Antibody Fv substitutions against the Rho-binding antiterminator

The target is the bacterial Rho-binding antiterminator: MKPEADQAYIPISCSIHDELLAAVMAKEPCELDCLSESGTMTRICGRIVDVYSRVGAEYLQLEDGTTLRLDRLRKFNGKSVHPA

The starting Fv, numbered sequentially along each chain, is: VH: DVQLQESGPSLVKPSQTLSLTCSVTGDSITSDDWSWIRKFPGNRLEYMGYVSYRGYTYYNPSLKSRISITRDTSKNQYYLDLNSVTTEDTATYYCANRFGEYWGQGTLVTVSA VL: DIVLTQSPATLSVTPGNSVSLSCRASQSIAKSLHWYQQKSHESPRLLIKAADELESGIPSRFSGSGSGTDFTLSINSVETEDFGMYFCQQSKFQQHTFGGGTKLEIK

Every structure and effect described here is computed, and none has been confirmed by experiment.

1. Following heavy-chain D33S + F99K, predicted binding falls below that of the starting design, which serves as the baseline. In the baseline, heavy-chain D33 rests against target S53 and hydrogen-bonds to its backbone, while heavy-chain F99 lies against target Y52 and R54. The variant cannot be placed reliably. A lysine beside that target arginine may be repelled, and serine may be too short to reach the backbone.

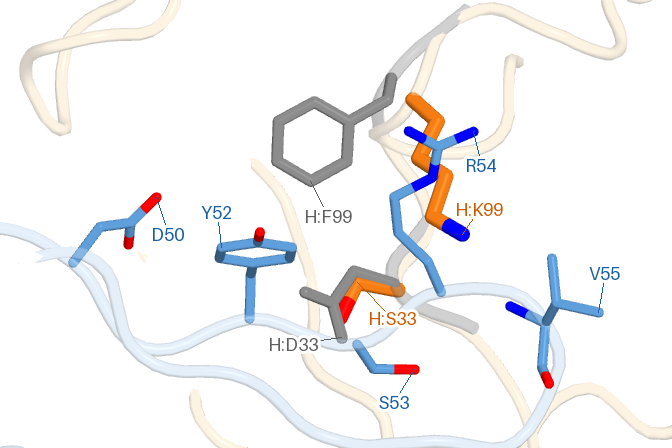
Heavy-chain D33S + F99K is overlaid on the baseline pose near target Y52, S53 and R54, with old side chains gray, new ones orange and target residues blue. The close-ups each come from a single predicted structure, whose polar contacts are dashed; the text follows the consensus of the predictions, so the two can differ.

2. With heavy-chain F99A + light-chain K92Y, the Fv is predicted to rank below the baseline as a binder. Alanine removes the ring that covers target Y52 and R54, and tyrosine replaces a lysine that touches target E63 and hydrogen-bonds to its backbone. No dependable binding geometry emerges, and either substitution could be responsible.

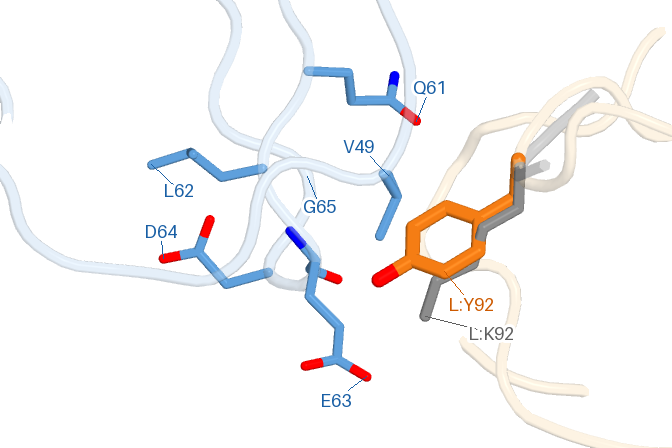
Light-chain K92Y is overlaid on the baseline pose near target V49, Q61 and E63.

3. Relative to the baseline, heavy-chain D33S + R54K is predicted to bind worse. Heavy-chain R54 forms a salt bridge with target E58, lies against H17 and hydrogen-bonds to the I12 backbone. Lysine keeps the charge but lacks the flat guanidinium group that may make this combination possible. The bond from heavy-chain D33 to target S53 is also at risk, though the new contacts are unresolved.

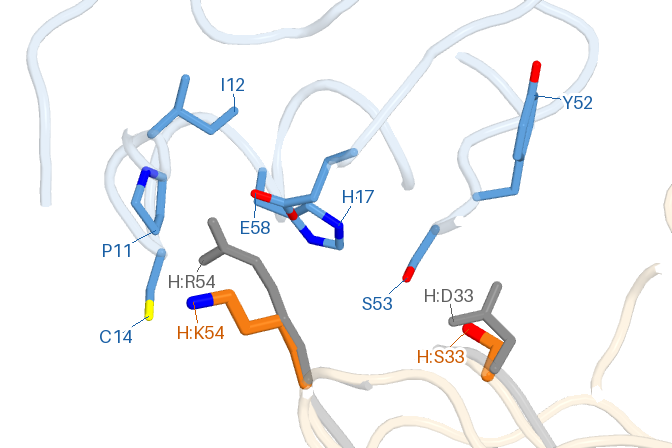
Heavy-chain D33S + R54K is overlaid on the baseline pose beside target I12, H17, S53 and E58.

4. When heavy-chain Y56S + F99I is applied, contact with the target is expected to weaken. Heavy-chain Y56 sits on target helix residues H17 and L21 and hydrogen-bonds to D18, a span that serine is unlikely to cover. Isoleucine stays hydrophobic but offers target Y52 and R54 no aromatic face. The variant's placement is too uncertain to check either explanation.

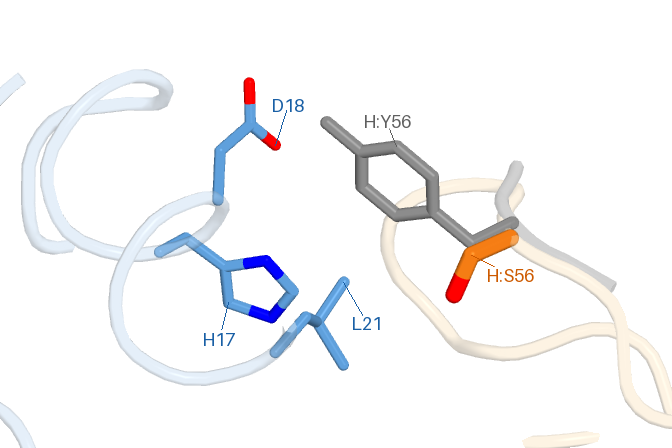
Heavy-chain Y56S is overlaid on the baseline pose next to target H17, D18 and L21.

5. The predicted effect of heavy-chain R54K + F99G on binding is negative. The arginine serving target I12, H17 and E58 is replaced, and glycine leaves no side chain to meet target Y52 and R54. Glycine may also loosen CDR-H3, although there is no trustworthy pose to inspect.

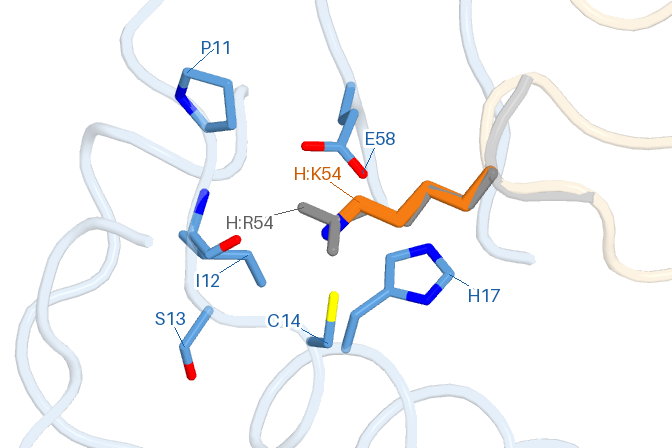
Heavy-chain R54K is overlaid on the baseline pose near target I12, H17 and E58.

6. Under heavy-chain D33E + F99I, the expected affinity moves downward. Glutamate preserves the charge, but its extra length may spoil the hydrogen bond to the target S53 backbone. Isoleucine again removes the ring next to target Y52 and R54. The bound arrangement is unresolved, and the starting design remains the baseline.

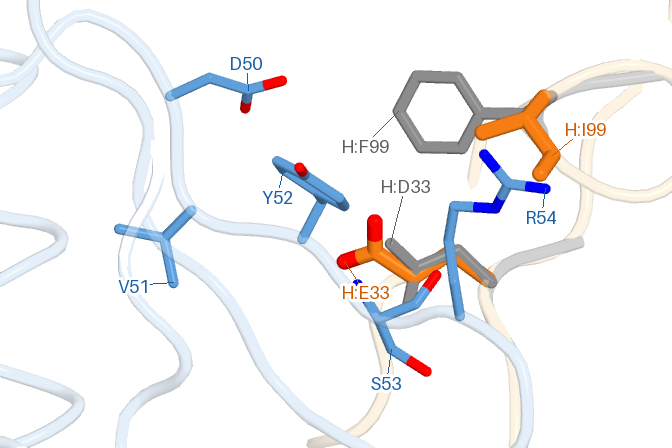
Heavy-chain D33E + F99I is overlaid on the baseline pose along target Y52, S53 and R54.

7. Following heavy-chain R98K + light-chain Q94R, predicted binding is greatly enhanced. Light-chain Q94 only grazes target V24, M25 and D50, whereas arginine settles against V24 and D50, plausibly helped by its length and by a charge that complements the aspartate. Heavy-chain K98 keeps the salt bridge to target D50 but gives up a hydrogen bond to the V51 backbone. Heavy-chain D33 and Y53 now touch target Y52, and the light-chain S91 backbone bonds to target Q61, while light-chain K92 loses its bond to target E63. Both substitutions enter the baseline, with their separate contributions unknown.

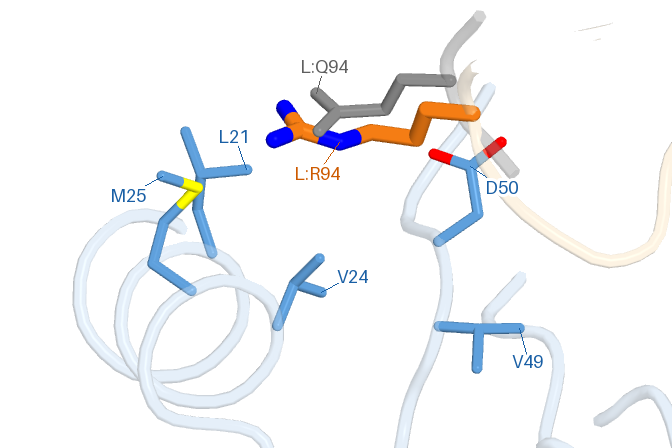
Light-chain Q94R is shown with target V24, M25 and D50.

8. With heavy-chain D32S + R54Y, the Fv is expected to rank below the new baseline as a binder. Tyrosine lies against target H17, L21 and V51 but forfeits the arginine's salt bridge to E58 and bond to I12. Serine loses the marginal contact that heavy-chain D32 makes. The Fv shifts, breaking hydrogen bonds to the target backbone at S53, V55 and G56 and bringing heavy-chain D33 near the like-charged target D50. The added packing apparently cannot repay these polar costs.

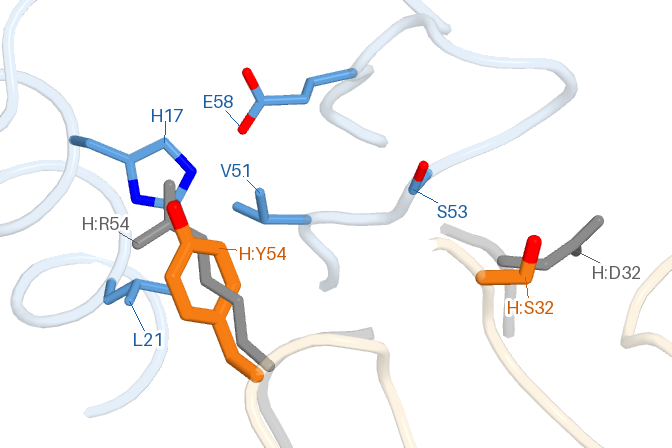
Heavy-chain D32S + R54Y is shown near target H17, L21, V51 and E58, with the baseline overlaid on the new pose.

9. Relative to the baseline, heavy-chain K98N + F99W is predicted to bind far worse. Neutral asparagine cannot reproduce the lysine's salt bridge with target D50. Tryptophan remains aromatic but may be too bulky for the phenylalanine's place against target Y52 and R54. Without a reliable model of the complex, both explanations are tentative.

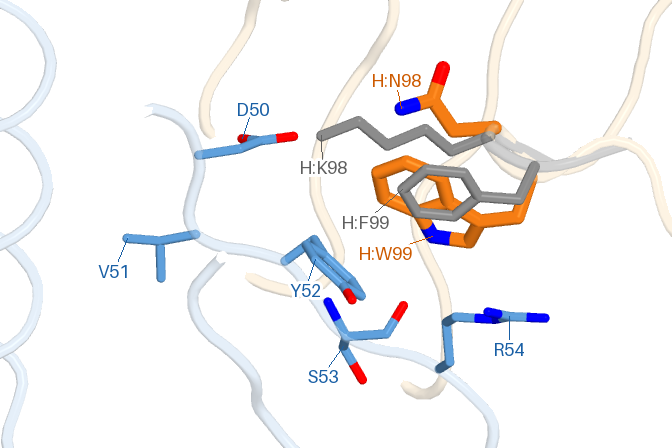
Heavy-chain K98N + F99W is overlaid on the baseline pose beside target D50, Y52 and R54.

10. When light-chain K49Y + K92Y is applied, binding is expected to weaken. Light-chain position 49, in the framework, no longer places a positive charge near target R54, and its tyrosine touches target M1. Light-chain Y92 meets target V49 and E63 and hydrogen-bonds to E63. These look like local gains, but the backbone bonds from light-chain positions 91 and 92 to target Q61 disappear, as does the bond from heavy-chain D33 to target S53. Those losses may matter more.

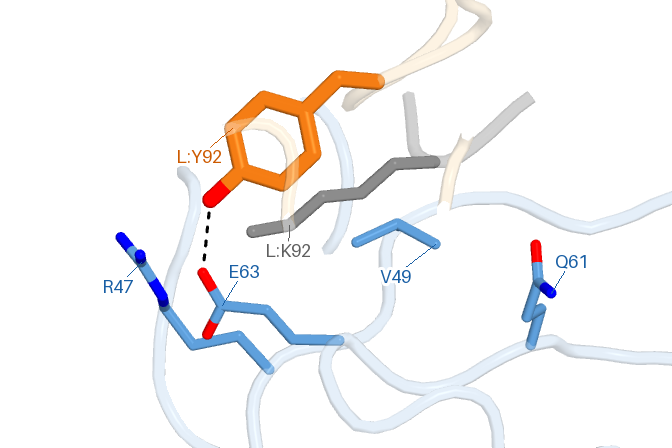
Light-chain K92Y is shown with target V49, Q61 and E63.

11. The computed effect of heavy-chain Y56H + light-chain R94I on binding is strongly negative. Histidine is shorter than the tyrosine that covers target H17 and L21 and reaches D18. Isoleucine could suit target V24 but has no charge to complement D50. Both sites may suffer, though the variant's contacts cannot be assigned with confidence.

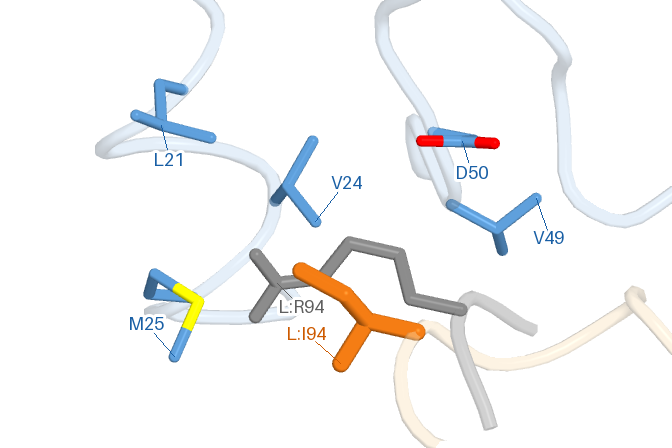
Light-chain R94I is shown with target V24, M25 and D50.

12. Under heavy-chain S31R + light-chain K92L, the predicted affinity moves upward. Heavy-chain R31 retains the backbone hydrogen bonds to target S53, V55 and G56 and adds packing against the V55 and G56 loop. Light-chain L92 keeps its backbone bond to target Q61 and its contact with E63, and now rests against Q61 as well. The gain plausibly comes from covering more surface while preserving existing bonds. Both substitutions are carried forward.

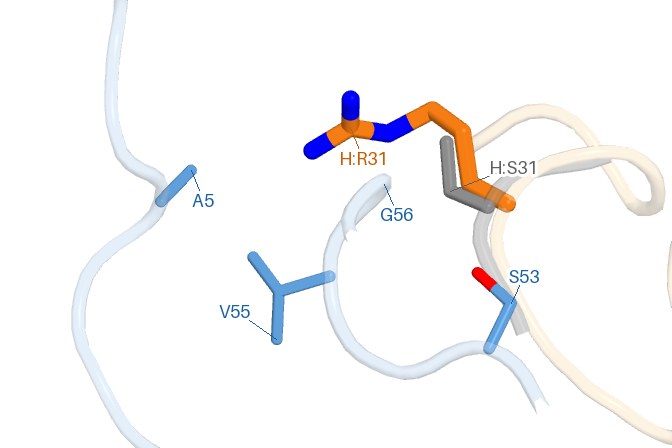
Heavy-chain S31R is shown with target S53, V55 and G56.

13. Following light-chain S91Q + R94Y, modelled binding is sharply reduced. Light-chain Q91 loses the backbone bond to target Q61 and only brushes it, while tyrosine makes no lasting contact in place of the arginine's hold on target V24 and D50. Heavy-chain R31, D33 and Y50 also lose hydrogen bonds to target G56, S53 and D50, respectively, suggesting that the disturbance spreads across the interface.

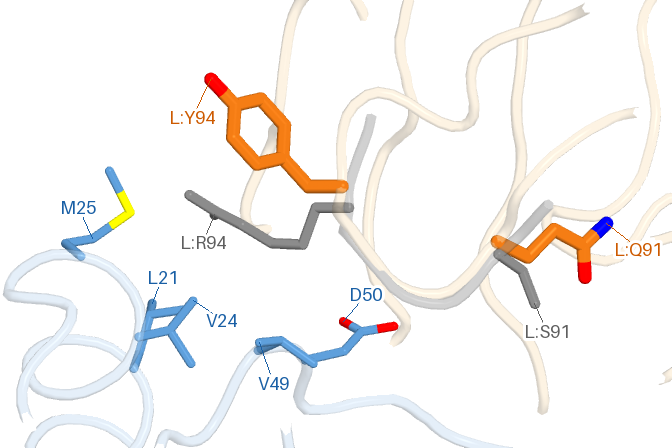
Light-chain S91Q + R94Y is shown with target V24, V49 and D50.

14. With light-chain E55F + R94Y, the Fv is predicted to rank far below the baseline as a binder. Light-chain position 55 has no stable contact before or after. Tyrosine now reaches target M25 instead of V24 and D50, the same heavy-chain hydrogen bonds break as in variant 13, and heavy-chain D33 approaches the like-charged target D50. The shared pattern points to R94Y, although neither variant tests it alone.

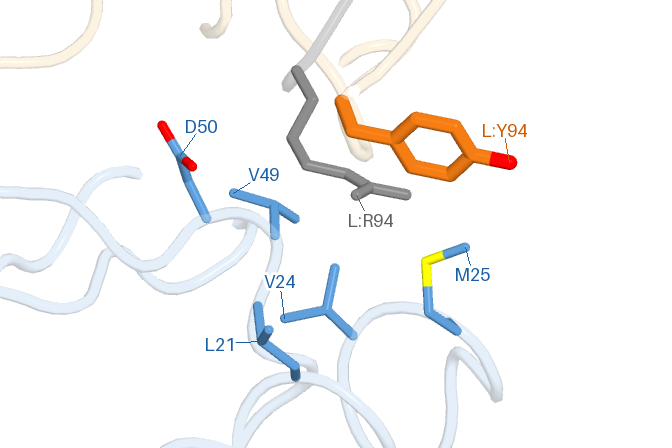
Light-chain R94Y is shown with target V24, M25 and D50.

15. Relative to the baseline, heavy-chain Y56F + light-chain K49F is expected to bind worse. Heavy-chain F56 still covers target H17 and L21 but lacks the hydroxyl to bond with D18. Light-chain F49 removes the like charge near target R54 and still touches M1, but loses a hydrogen bond to its backbone. Heavy-chain R31 also loses its backbone bonds to target V55 and G56. New contacts, including a salt bridge from heavy-chain E101 to target K2, appear insufficient to compensate.

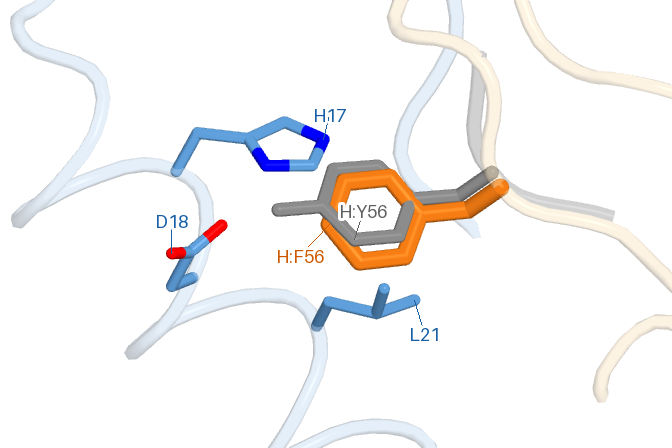
Heavy-chain Y56F is shown with target H17, D18 and L21.

16. When heavy-chain Y53E + Y102T is applied, contact with the target is predicted to weaken greatly. Heavy-chain Y53 touches target H17, Y52, S53 and E58 and hydrogen-bonds to E58, while heavy-chain Y102 bonds to target K2. No credible pose is found for the variant. Glutamate would put one carboxylate beside another at target E58, and threonine may fall short of K2.

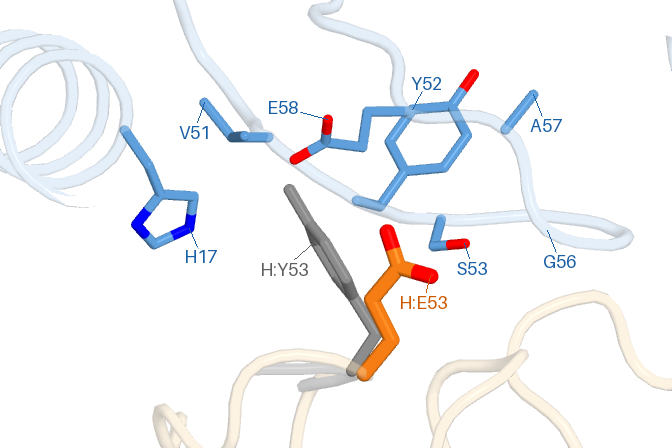
Heavy-chain Y53E is overlaid on the baseline pose near target H17, Y52, S53 and E58.

17. The predicted effect of heavy-chain Y50N + Y53N on binding is positive. Heavy-chain N50 gives up the tyrosine's hydrogen bond to target D50. Heavy-chain N53 loses target H17 and Y52 but still touches S53 and E58 and bonds to E58. These local losses do not explain the gain. Smaller side chains may let CDR-H1 settle closer: heavy-chain D33 gains packing and a hydrogen bond with target S53, and a backbone bond to that serine passes from heavy-chain R31 to D32. Both substitutions are kept.

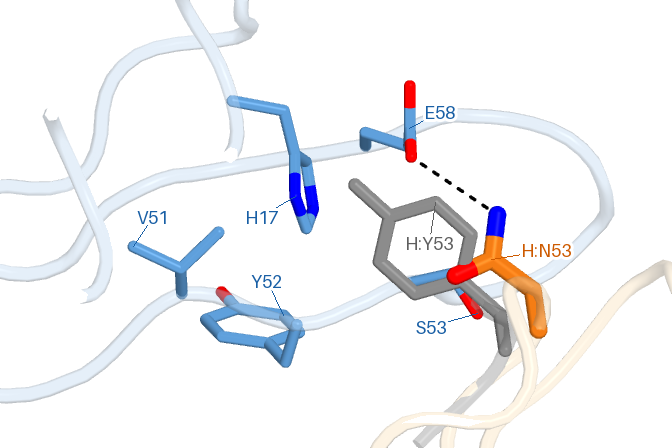
Heavy-chain Y53N is shown with target H17, Y52, S53 and E58.

The best design is variant 17, which carries heavy-chain S31R + Y50N + Y53N + R98K and light-chain K92L + Q94R and is predicted to bind far better than the starting Fv: VH: DVQLQESGPSLVKPSQTLSLTCSVTGDSITRDDWSWIRKFPGNRLEYMGNVSNRGYTYYNPSLKSRISITRDTSKNQYYLDLNSVTTEDTATYYCANKFGEYWGQGTLVTVSA VL: DIVLTQSPATLSVTPGNSVSLSCRASQSIAKSLHWYQQKSHESPRLLIKAADELESGIPSRFSGSGSGTDFTLSINSVETEDFGMYFCQQSLFRQHTFGGGTKLEIK

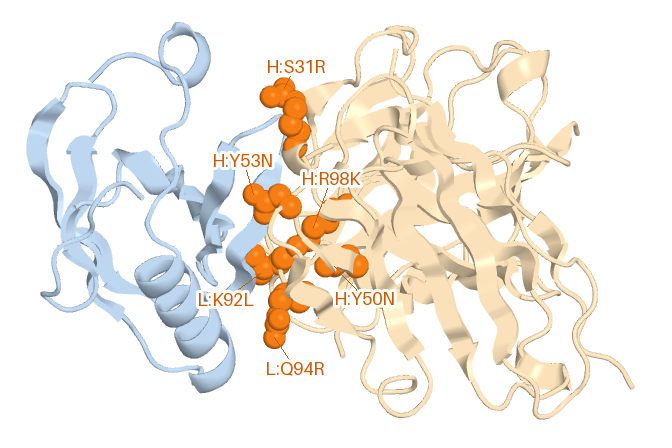
The whole final complex shows the target in pale blue and the Fv in pale orange, with side chains that differ from the start as orange spheres.

The predictions favor a binder that follows the target strand from V49 to R54 and complements the acidic residues around it. At target D50, they favor positive side chains at heavy-chain 98 and light-chain 94, here lysine and arginine. Target Y52 and R54 suit heavy-chain F99, with heavy-chain E101 pairing with the arginine, and target S53 suits the short, hydrogen-bonding heavy-chain D33. Target E58 is served by heavy-chain R54 and a neutral hydrogen-bond donor at heavy-chain 53, best as asparagine alongside heavy-chain N50. The target helix at H17, D18 and L21 suits both the ring and the hydroxyl of heavy-chain Y56. Heavy-chain R31 and light-chain L92 add packing while preserving backbone bonds to target V55, G56 and Q61.

The predictions disfavor removing the positive charges near target D50, placing an acid beside target E58, replacing heavy-chain D33, R54, Y56 or F99, and adding aromatic contacts at the cost of backbone hydrogen bonds. Every variant changes two positions, so each single-position preference remains an inference.